# Side-chain swaps in a minibinder against a bacterial HEPN domain-containing protein

How can a helical binder cover exposed hydrophobic side chains while accommodating the charges and backbone polar groups beside them? That is the problem posed by this site on a bacterial HEPN domain-containing protein, which spans helices and an adjoining loop. The structures here are computed rather than measured, so every effect on binding is a prediction too.

Target sequence: MAQSTLPVIEALRNTAQRLQTQAPYQWGHMGSCNCGHLAQTITRLTKGEIHARAMQRHGDWEQQLTDYCPTSGLPIDQTIDEMLALGFSRQDLTYLERLSDSRITSRLPLERRNALRHNQRDDVVLYLRTWAQILEDELVASIKLPELAQTSAPASASLVNA

Starting binder, 87 residues: MSLEEQQRALQRQFRRIMKELLRVMYGNGDLEGAYRRNANRLRRQRRRAEDPRLRALYRASEAVLRDFFRELEAQKRERDEARGAAQ

Predicted structure:
């Protein structure tokens, strides 16, 4: 699953914000679909540049992710490399195209959970924001908070509890 | 309230502070101001604490908050540099 890190969380939220501000959205266009918008956020390539890279090979995001090869030298695989290096998995990206990760969809209200349309801007935004919130909650929970100290508190020995 | 109850209350407060700082960072707000306000609040609470173990808990919490703030500052710098490079 995606890493619960600030760069990943920020990428998801920035992508959702771009979609909410009515950026061109087109399911089936490799640069302006679900993964395409995330790729724009991460790589800073335009939707046209991402689409052109994908067209040097064939297939939709699912096929390109299935055929991904880190040593191919192909520009679309370099695009995928950057997304993986940020902290996403190929499975995360496959799920994103269909809004289908049950870990994410189970956090939605029941009436939305079974009604998501993978090619609808507002549903993509909801999915991305829910995903970002899950990762933020994990990040905050992962920070070890101080507990009541044993008798050997850090100030022991020398400059007592000053 | 028991010392354990005070620990749990501080931990809840600390999680709220972390989420506040994250919201401020994502919203391009005054991250350093939010940090200083919350760090000062923890320091005042520490100074009012009578139990040495509770004072140590606050001191450790202030240190963790400072480290978290430094991580957020580093991430903000990377974000700002990336946006500048996209010009």

Each mutant is compared with the reference, the best design so far, beginning with the starting binder.

1. Binder Leu72, in helix 3, rests against target Leu6. Does L72W improve, impair or maintain binding? Prediction: It likely impairs binding severely. Tryptophan still meets Leu6, but binder Gln75 loses target Pro7, and binder Arg83 comes close to the like charge of target Arg44. The indole may be too bulky to fit without disturbing its neighbours. Leu72 stays.

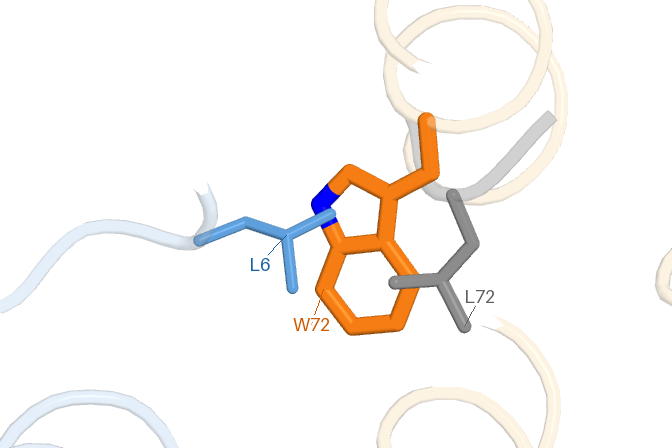
L72W beside target Leu6, with the old side chain gray, the new one orange and target residues blue. Only one of the repeated predictions is pictured each time, with dashes for its possible hydrogen bonds; the text counts only contacts that most of the models share.

2. Binder Ser61, in helix 3, only grazes target Pro146. Is S61Y enhancing, neutral or detrimental for affinity? Prediction: Neutral. Tyrosine lies against target Leu145 and Pro146 and hydrogen bonds to the Pro146 backbone. These additions bring no clear benefit, for reasons the contacts do not reveal, and Ser61 stays.

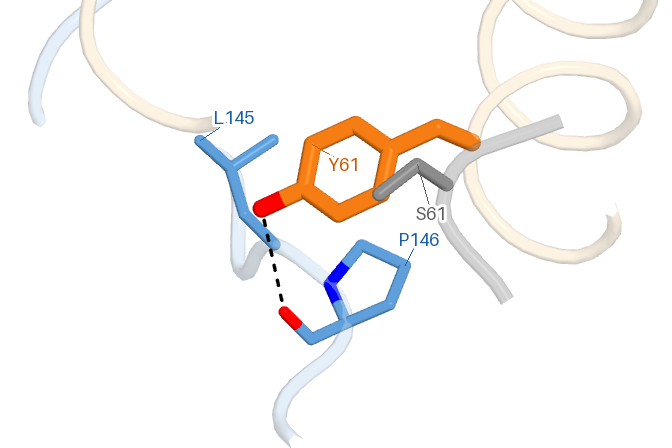
S61Y with target Leu145 and Pro146.

3. Binder Leu22, in helix 1, contacts target Glu136. What is the verdict on L22I? Prediction: Favourable, with better modelled binding. Isoleucine keeps Glu136 and also reaches target Leu6. Nearby, binder Lys19 gains contact with Glu136, and binder Arg23 hydrogen bonds to target Gln133, though it also approaches the positive target Arg13. Branching closer to the backbone may fit the space between the target helices better. This mutant becomes the reference.

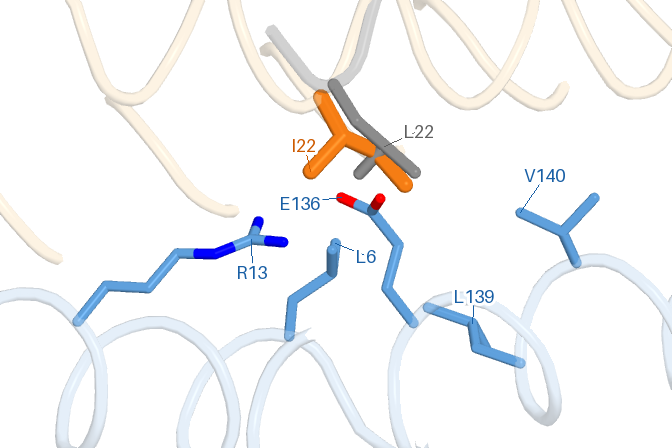
L22I among target Leu6, Arg13, Glu136, Leu139 and Val140.

4. Binder Arg53, in helix 3, brushes target Leu148 and Ala149. Would R53E compromise the binder's hold? Prediction: Unlikely; the hold probably stays the same. Glutamate makes only glancing contact with Leu148, so the charge reversal seems too peripheral to matter. The reference stands.

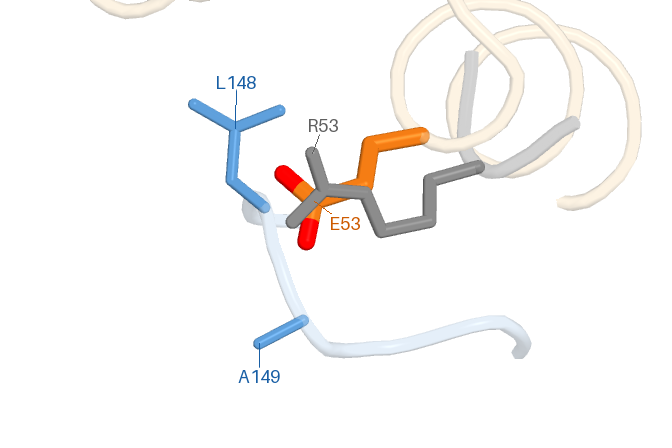
R53E near target Leu148 and Ala149.

5. Binder Arg23, in helix 1, forms a salt bridge with target Glu136 and a hydrogen bond with Gln133, while lying near target Arg13. How does R23H affect the favourability of binding? Prediction: It is essentially unaffected. Histidine makes no lasting target contact. Relief of repulsion from Arg13 may offset the lost attractions. Arg23 is retained.

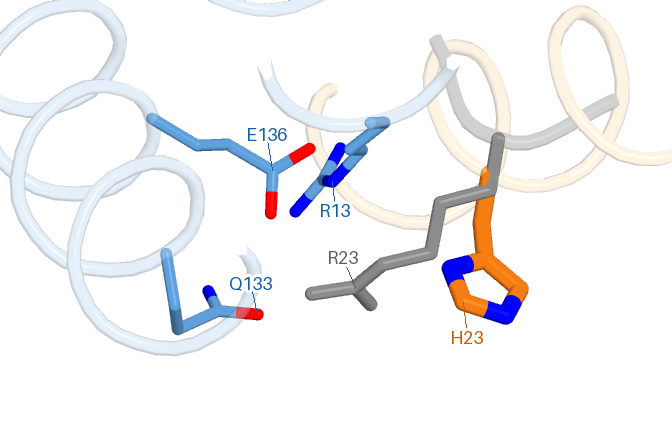
R23H with target Arg13, Gln133 and Glu136.

6. Binder Arg15, in helix 1, lies across target Val140 and Leu145. Is it true that R15F leaves binding unaffected? Prediction: No, binding is expected to drop sharply. Phenylalanine keeps Val140 but misses Leu145, and a new contact between binder Leu3 and target Leu148 does not compensate. Arginine's long, flexible chain may span this hydrophobic patch in a way a rigid ring cannot. The swap is dropped.

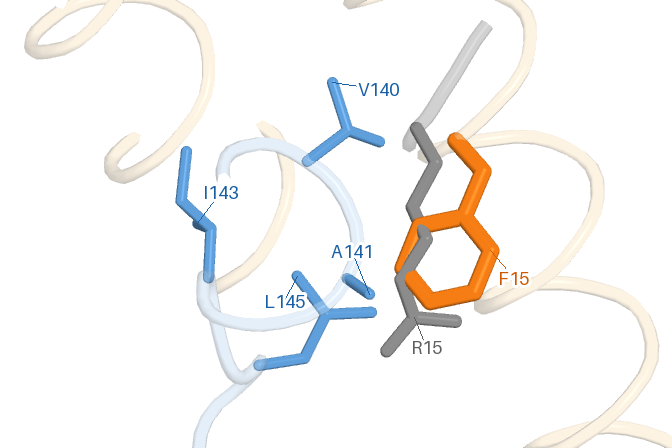
R15F with target Val140, Ala141, Ile143 and Leu145.

7. Binder Gln7, in helix 1, contacts target Glu147 and Leu148 and hydrogen bonds to the Leu148 backbone. Is Q7I likely to improve, impair or maintain binding? Prediction: It likely impairs binding greatly. Isoleucine touches only Leu148 and cannot form the hydrogen bond. The binder shifts, its Gln11 and Arg15 losing target Leu145 and its Leu57 losing Leu148. This suggests that the amide holds the target loop in register. Gln7 stays.

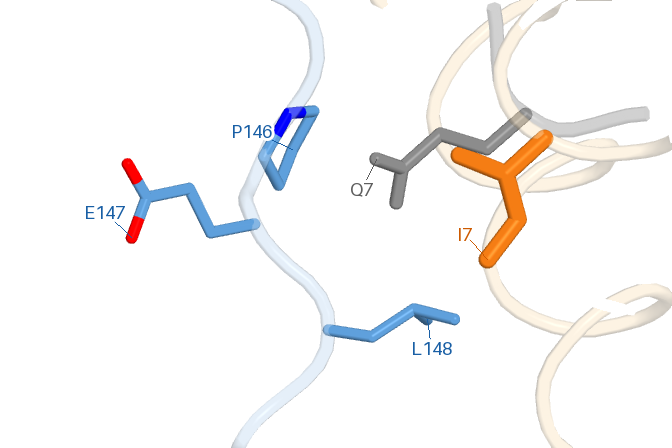
Q7I beside target Pro146, Glu147 and Leu148.

8. Binder Leu54, in helix 3, scarcely reaches target Leu148. Should L54Y be classed as enhancing, neutral or detrimental? Prediction: Neutral. Tyrosine finds no stable partner, and the binder repositions. Its Gln7 loses Leu148 and its Gln11 loses target Leu145, while its Leu10, Ser61 and Val64 all gain Leu145. The gains may balance the losses, and the reference is unchanged.

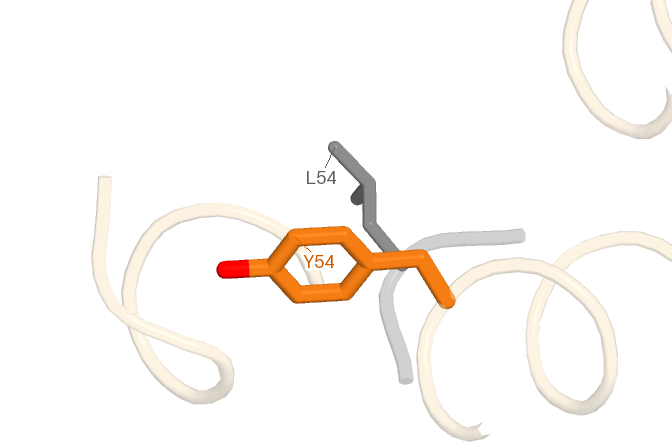
L54Y, with no target residue close enough to be drawn.

9. Binder Ala82, in helix 3, hydrogen bonds through its backbone to target Arg44. What is the verdict on A82N? Prediction: Neutral, with computed binding about the same. Asparagine has no persistent target contact, which suggests that this bond near the binder's end contributes little. Ala82 remains.

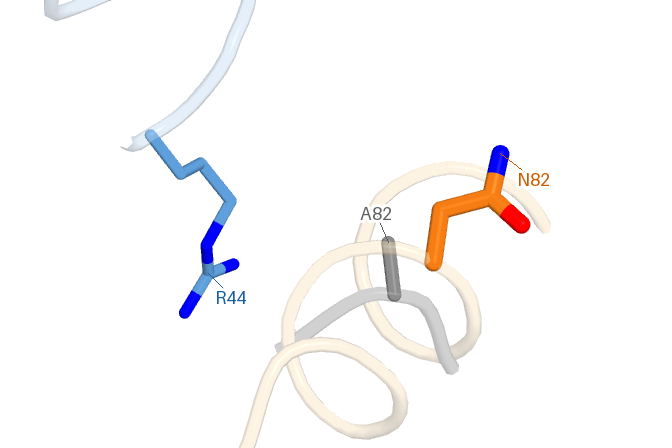
A82N near target Arg44.

10. Binder Leu72 still sits against target Leu6. Would L72I loosen the binder's hold? Prediction: Unlikely; the hold probably changes little. Isoleucine only skims Leu6. Close contact here therefore seems dispensable, and the tryptophan penalty more plausibly reflects excess bulk. Leucine is kept.

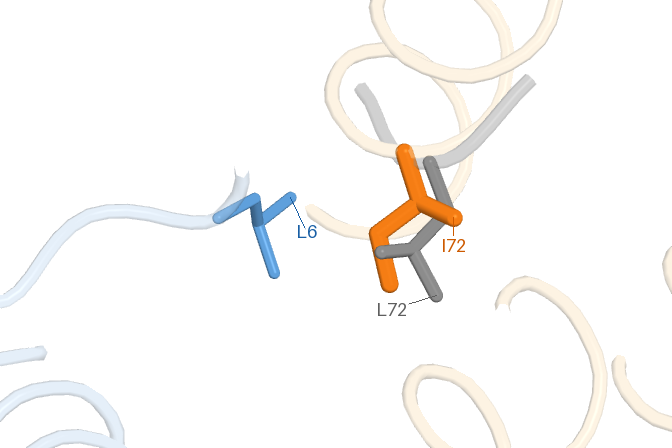
L72I beside target Leu6.

11. Binder Gln11, in helix 1, contacts target Leu145 and hydrogen bonds to the backbone of target Pro146. How does Q11F affect the thermodynamic favourability of binding? Prediction: It goes down. Phenylalanine retains Leu145 but gives up the hydrogen bond. Packing rearranges around it: binder Ser61 and Val64 gain Leu145, while binder Arg15 loses it and Val64 leaves Pro146. Hydrophobic contact apparently cannot replace a polar partner for the loop backbone. Gln11 stays.

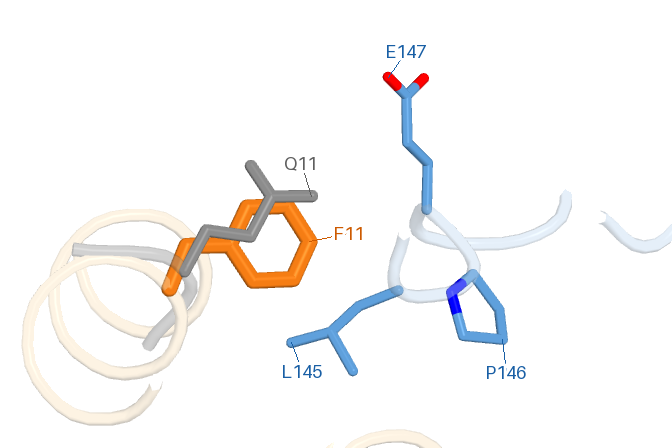
Q11F with target Leu145, Pro146 and Glu147.

12. Binder Arg79, in helix 3, lies against target Glu10 and forms a salt bridge with it. Is it true that R79N leaves binding unaffected? Prediction: Yes, essentially so. Asparagine hydrogen bonds to Glu10 instead, so a neutral polar partner may serve this carboxylate about as well as a charged one. The reference keeps Arg79.

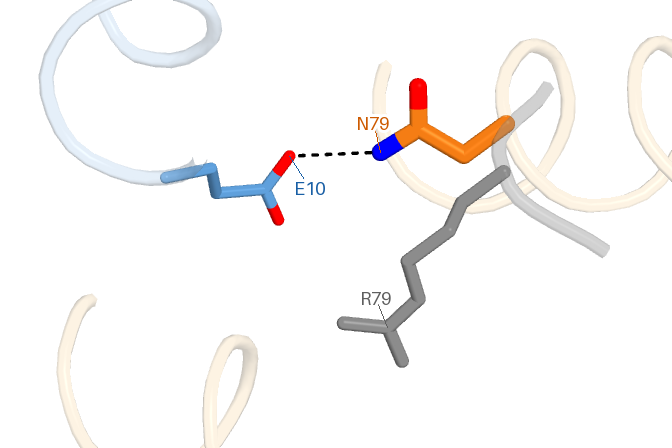
R79N beside target Glu10.

13. Binder Gln75, in helix 3, touches target Leu6. Does Q75Y improve, impair or maintain binding? Prediction: It likely improves binding. Tyrosine covers target Leu6 and Pro7 and hydrogen bonds to Glu10, although binder Ile22 loses target Glu136. A ring tipped with a hydroxyl seems well matched to a nonpolar patch bordered by a carboxylate. Q75Y joins L22I in the reference.

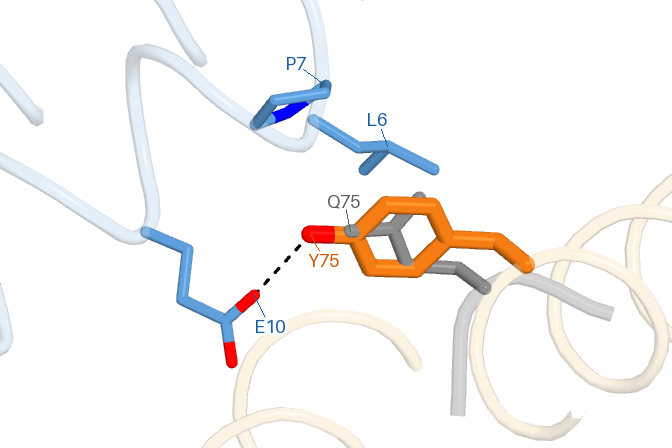
Q75Y with target Leu6, Pro7 and Glu10.

14. Binder Ser61 has only marginal contact with target Pro146. Is the effect of S61L on affinity enhancing, neutral or detrimental? Prediction: Neutral. Leucine settles against target Leu145 and Pro146, and binder Arg15 gains hydrogen bonds to the backbone of target Val140 and Ile143. As with tyrosine here, added contact does not translate into better predicted binding. Serine remains.

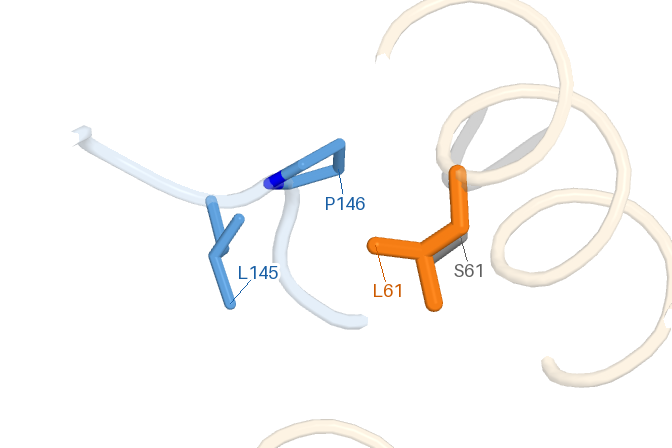
S61L with target Leu145 and Pro146.

15. Binder Phe14, in helix 1, leans on target Leu145. What is the verdict on F14M? Prediction: Favourable, with binding expected to improve. Methionine keeps Leu145. Elsewhere, binder Ile22 regains target Glu136, and binder Tyr26 trades its interactions with target Leu6 and Ile9 for a hydrogen bond to Asn14, while binder Leu72 loses Leu6. A flexible side chain may let the helix seat better, though the local contact alone does not explain the gain. F14M is carried into the reference.

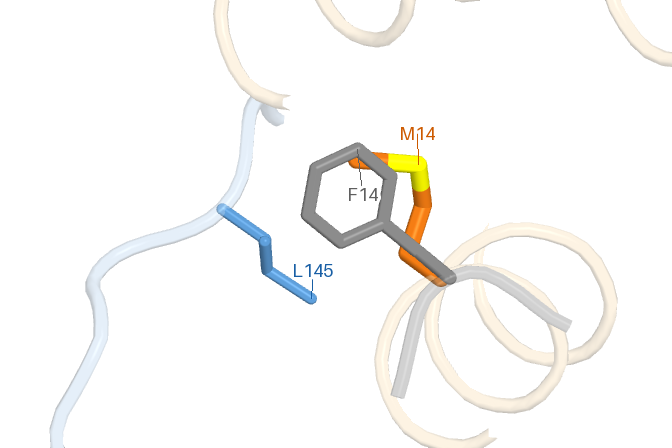
F14M beside target Leu145.

16. Binder Tyr26, in helix 1, lies on target Glu10 and Arg13, with hydrogen bonds to the target backbone at Arg13 and Asn14 and to the Asn14 side chain. Would Y26Q compromise the hold? Prediction: Unlikely; the hold probably stays the same. Glutamine keeps Glu10 and hydrogen bonds to Arg13 and the target Leu6 backbone, while binder Arg83 gains a salt bridge with Glu10. One polar network appears to substitute for another. Tyr26 is retained.

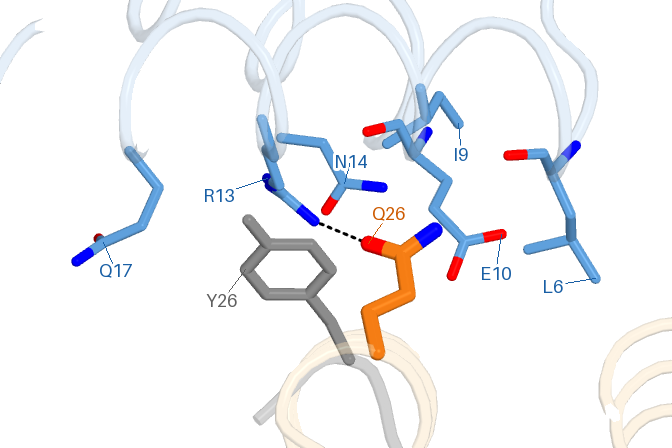
Y26Q among target Leu6, Ile9, Glu10, Arg13, Asn14 and Gln17.

The best design combines L22I, Q75Y and F14M. It is predicted to bind far better than the starting binder, and its interface is modelled with confidence.

Its sequence: MSLEEQQRALQRQMRRIMKELIRVMYGNGDLEGAYRRNANRLRRQRRRAEDPRLRALYRASEAVLRDFFRELEAYKRERDEARGAAQ

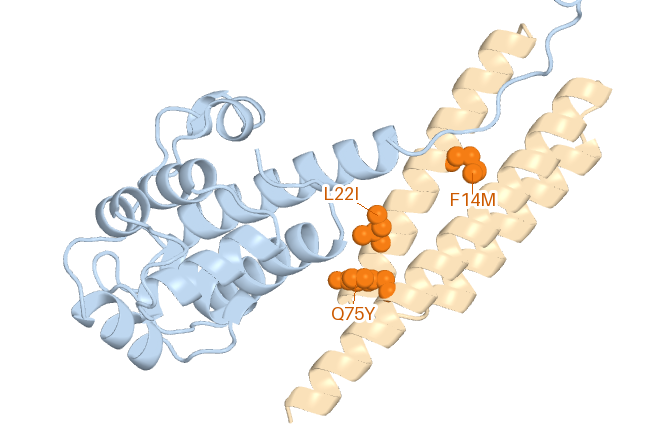
The whole final complex, with the target pale blue, the binder pale orange and the side chains changed by L22I, Q75Y and F14M as orange spheres.

What does this target want from a binder? Along the target loop from Leu145 to Leu148, the predictions favour backbone hydrogen bonds from binder Gln7 and Gln11, with the long Arg15 side chain spanning target Val140 and Leu145. Methionine is preferred to phenylalanine at binder position 14. Binder Met18, Leu57, Ala60, Val64 and Phe68 supply the surrounding nonpolar contacts, and Lys19 pairs with target Asp137, though none of these is varied here.

Against the target helices, the predictions favour isoleucine at binder position 22, reaching both Leu6 and Glu136, and tyrosine at 75, covering Leu6 and Pro7 while bonding to Glu10. Binder positions 23, 26 and 79 tolerate the polar alternatives tried, and enlarging position 61 brings no clear gain. The models argue against hydrophobic replacements at binder positions 7, 11 and 15, and against a residue as bulky as tryptophan at 72.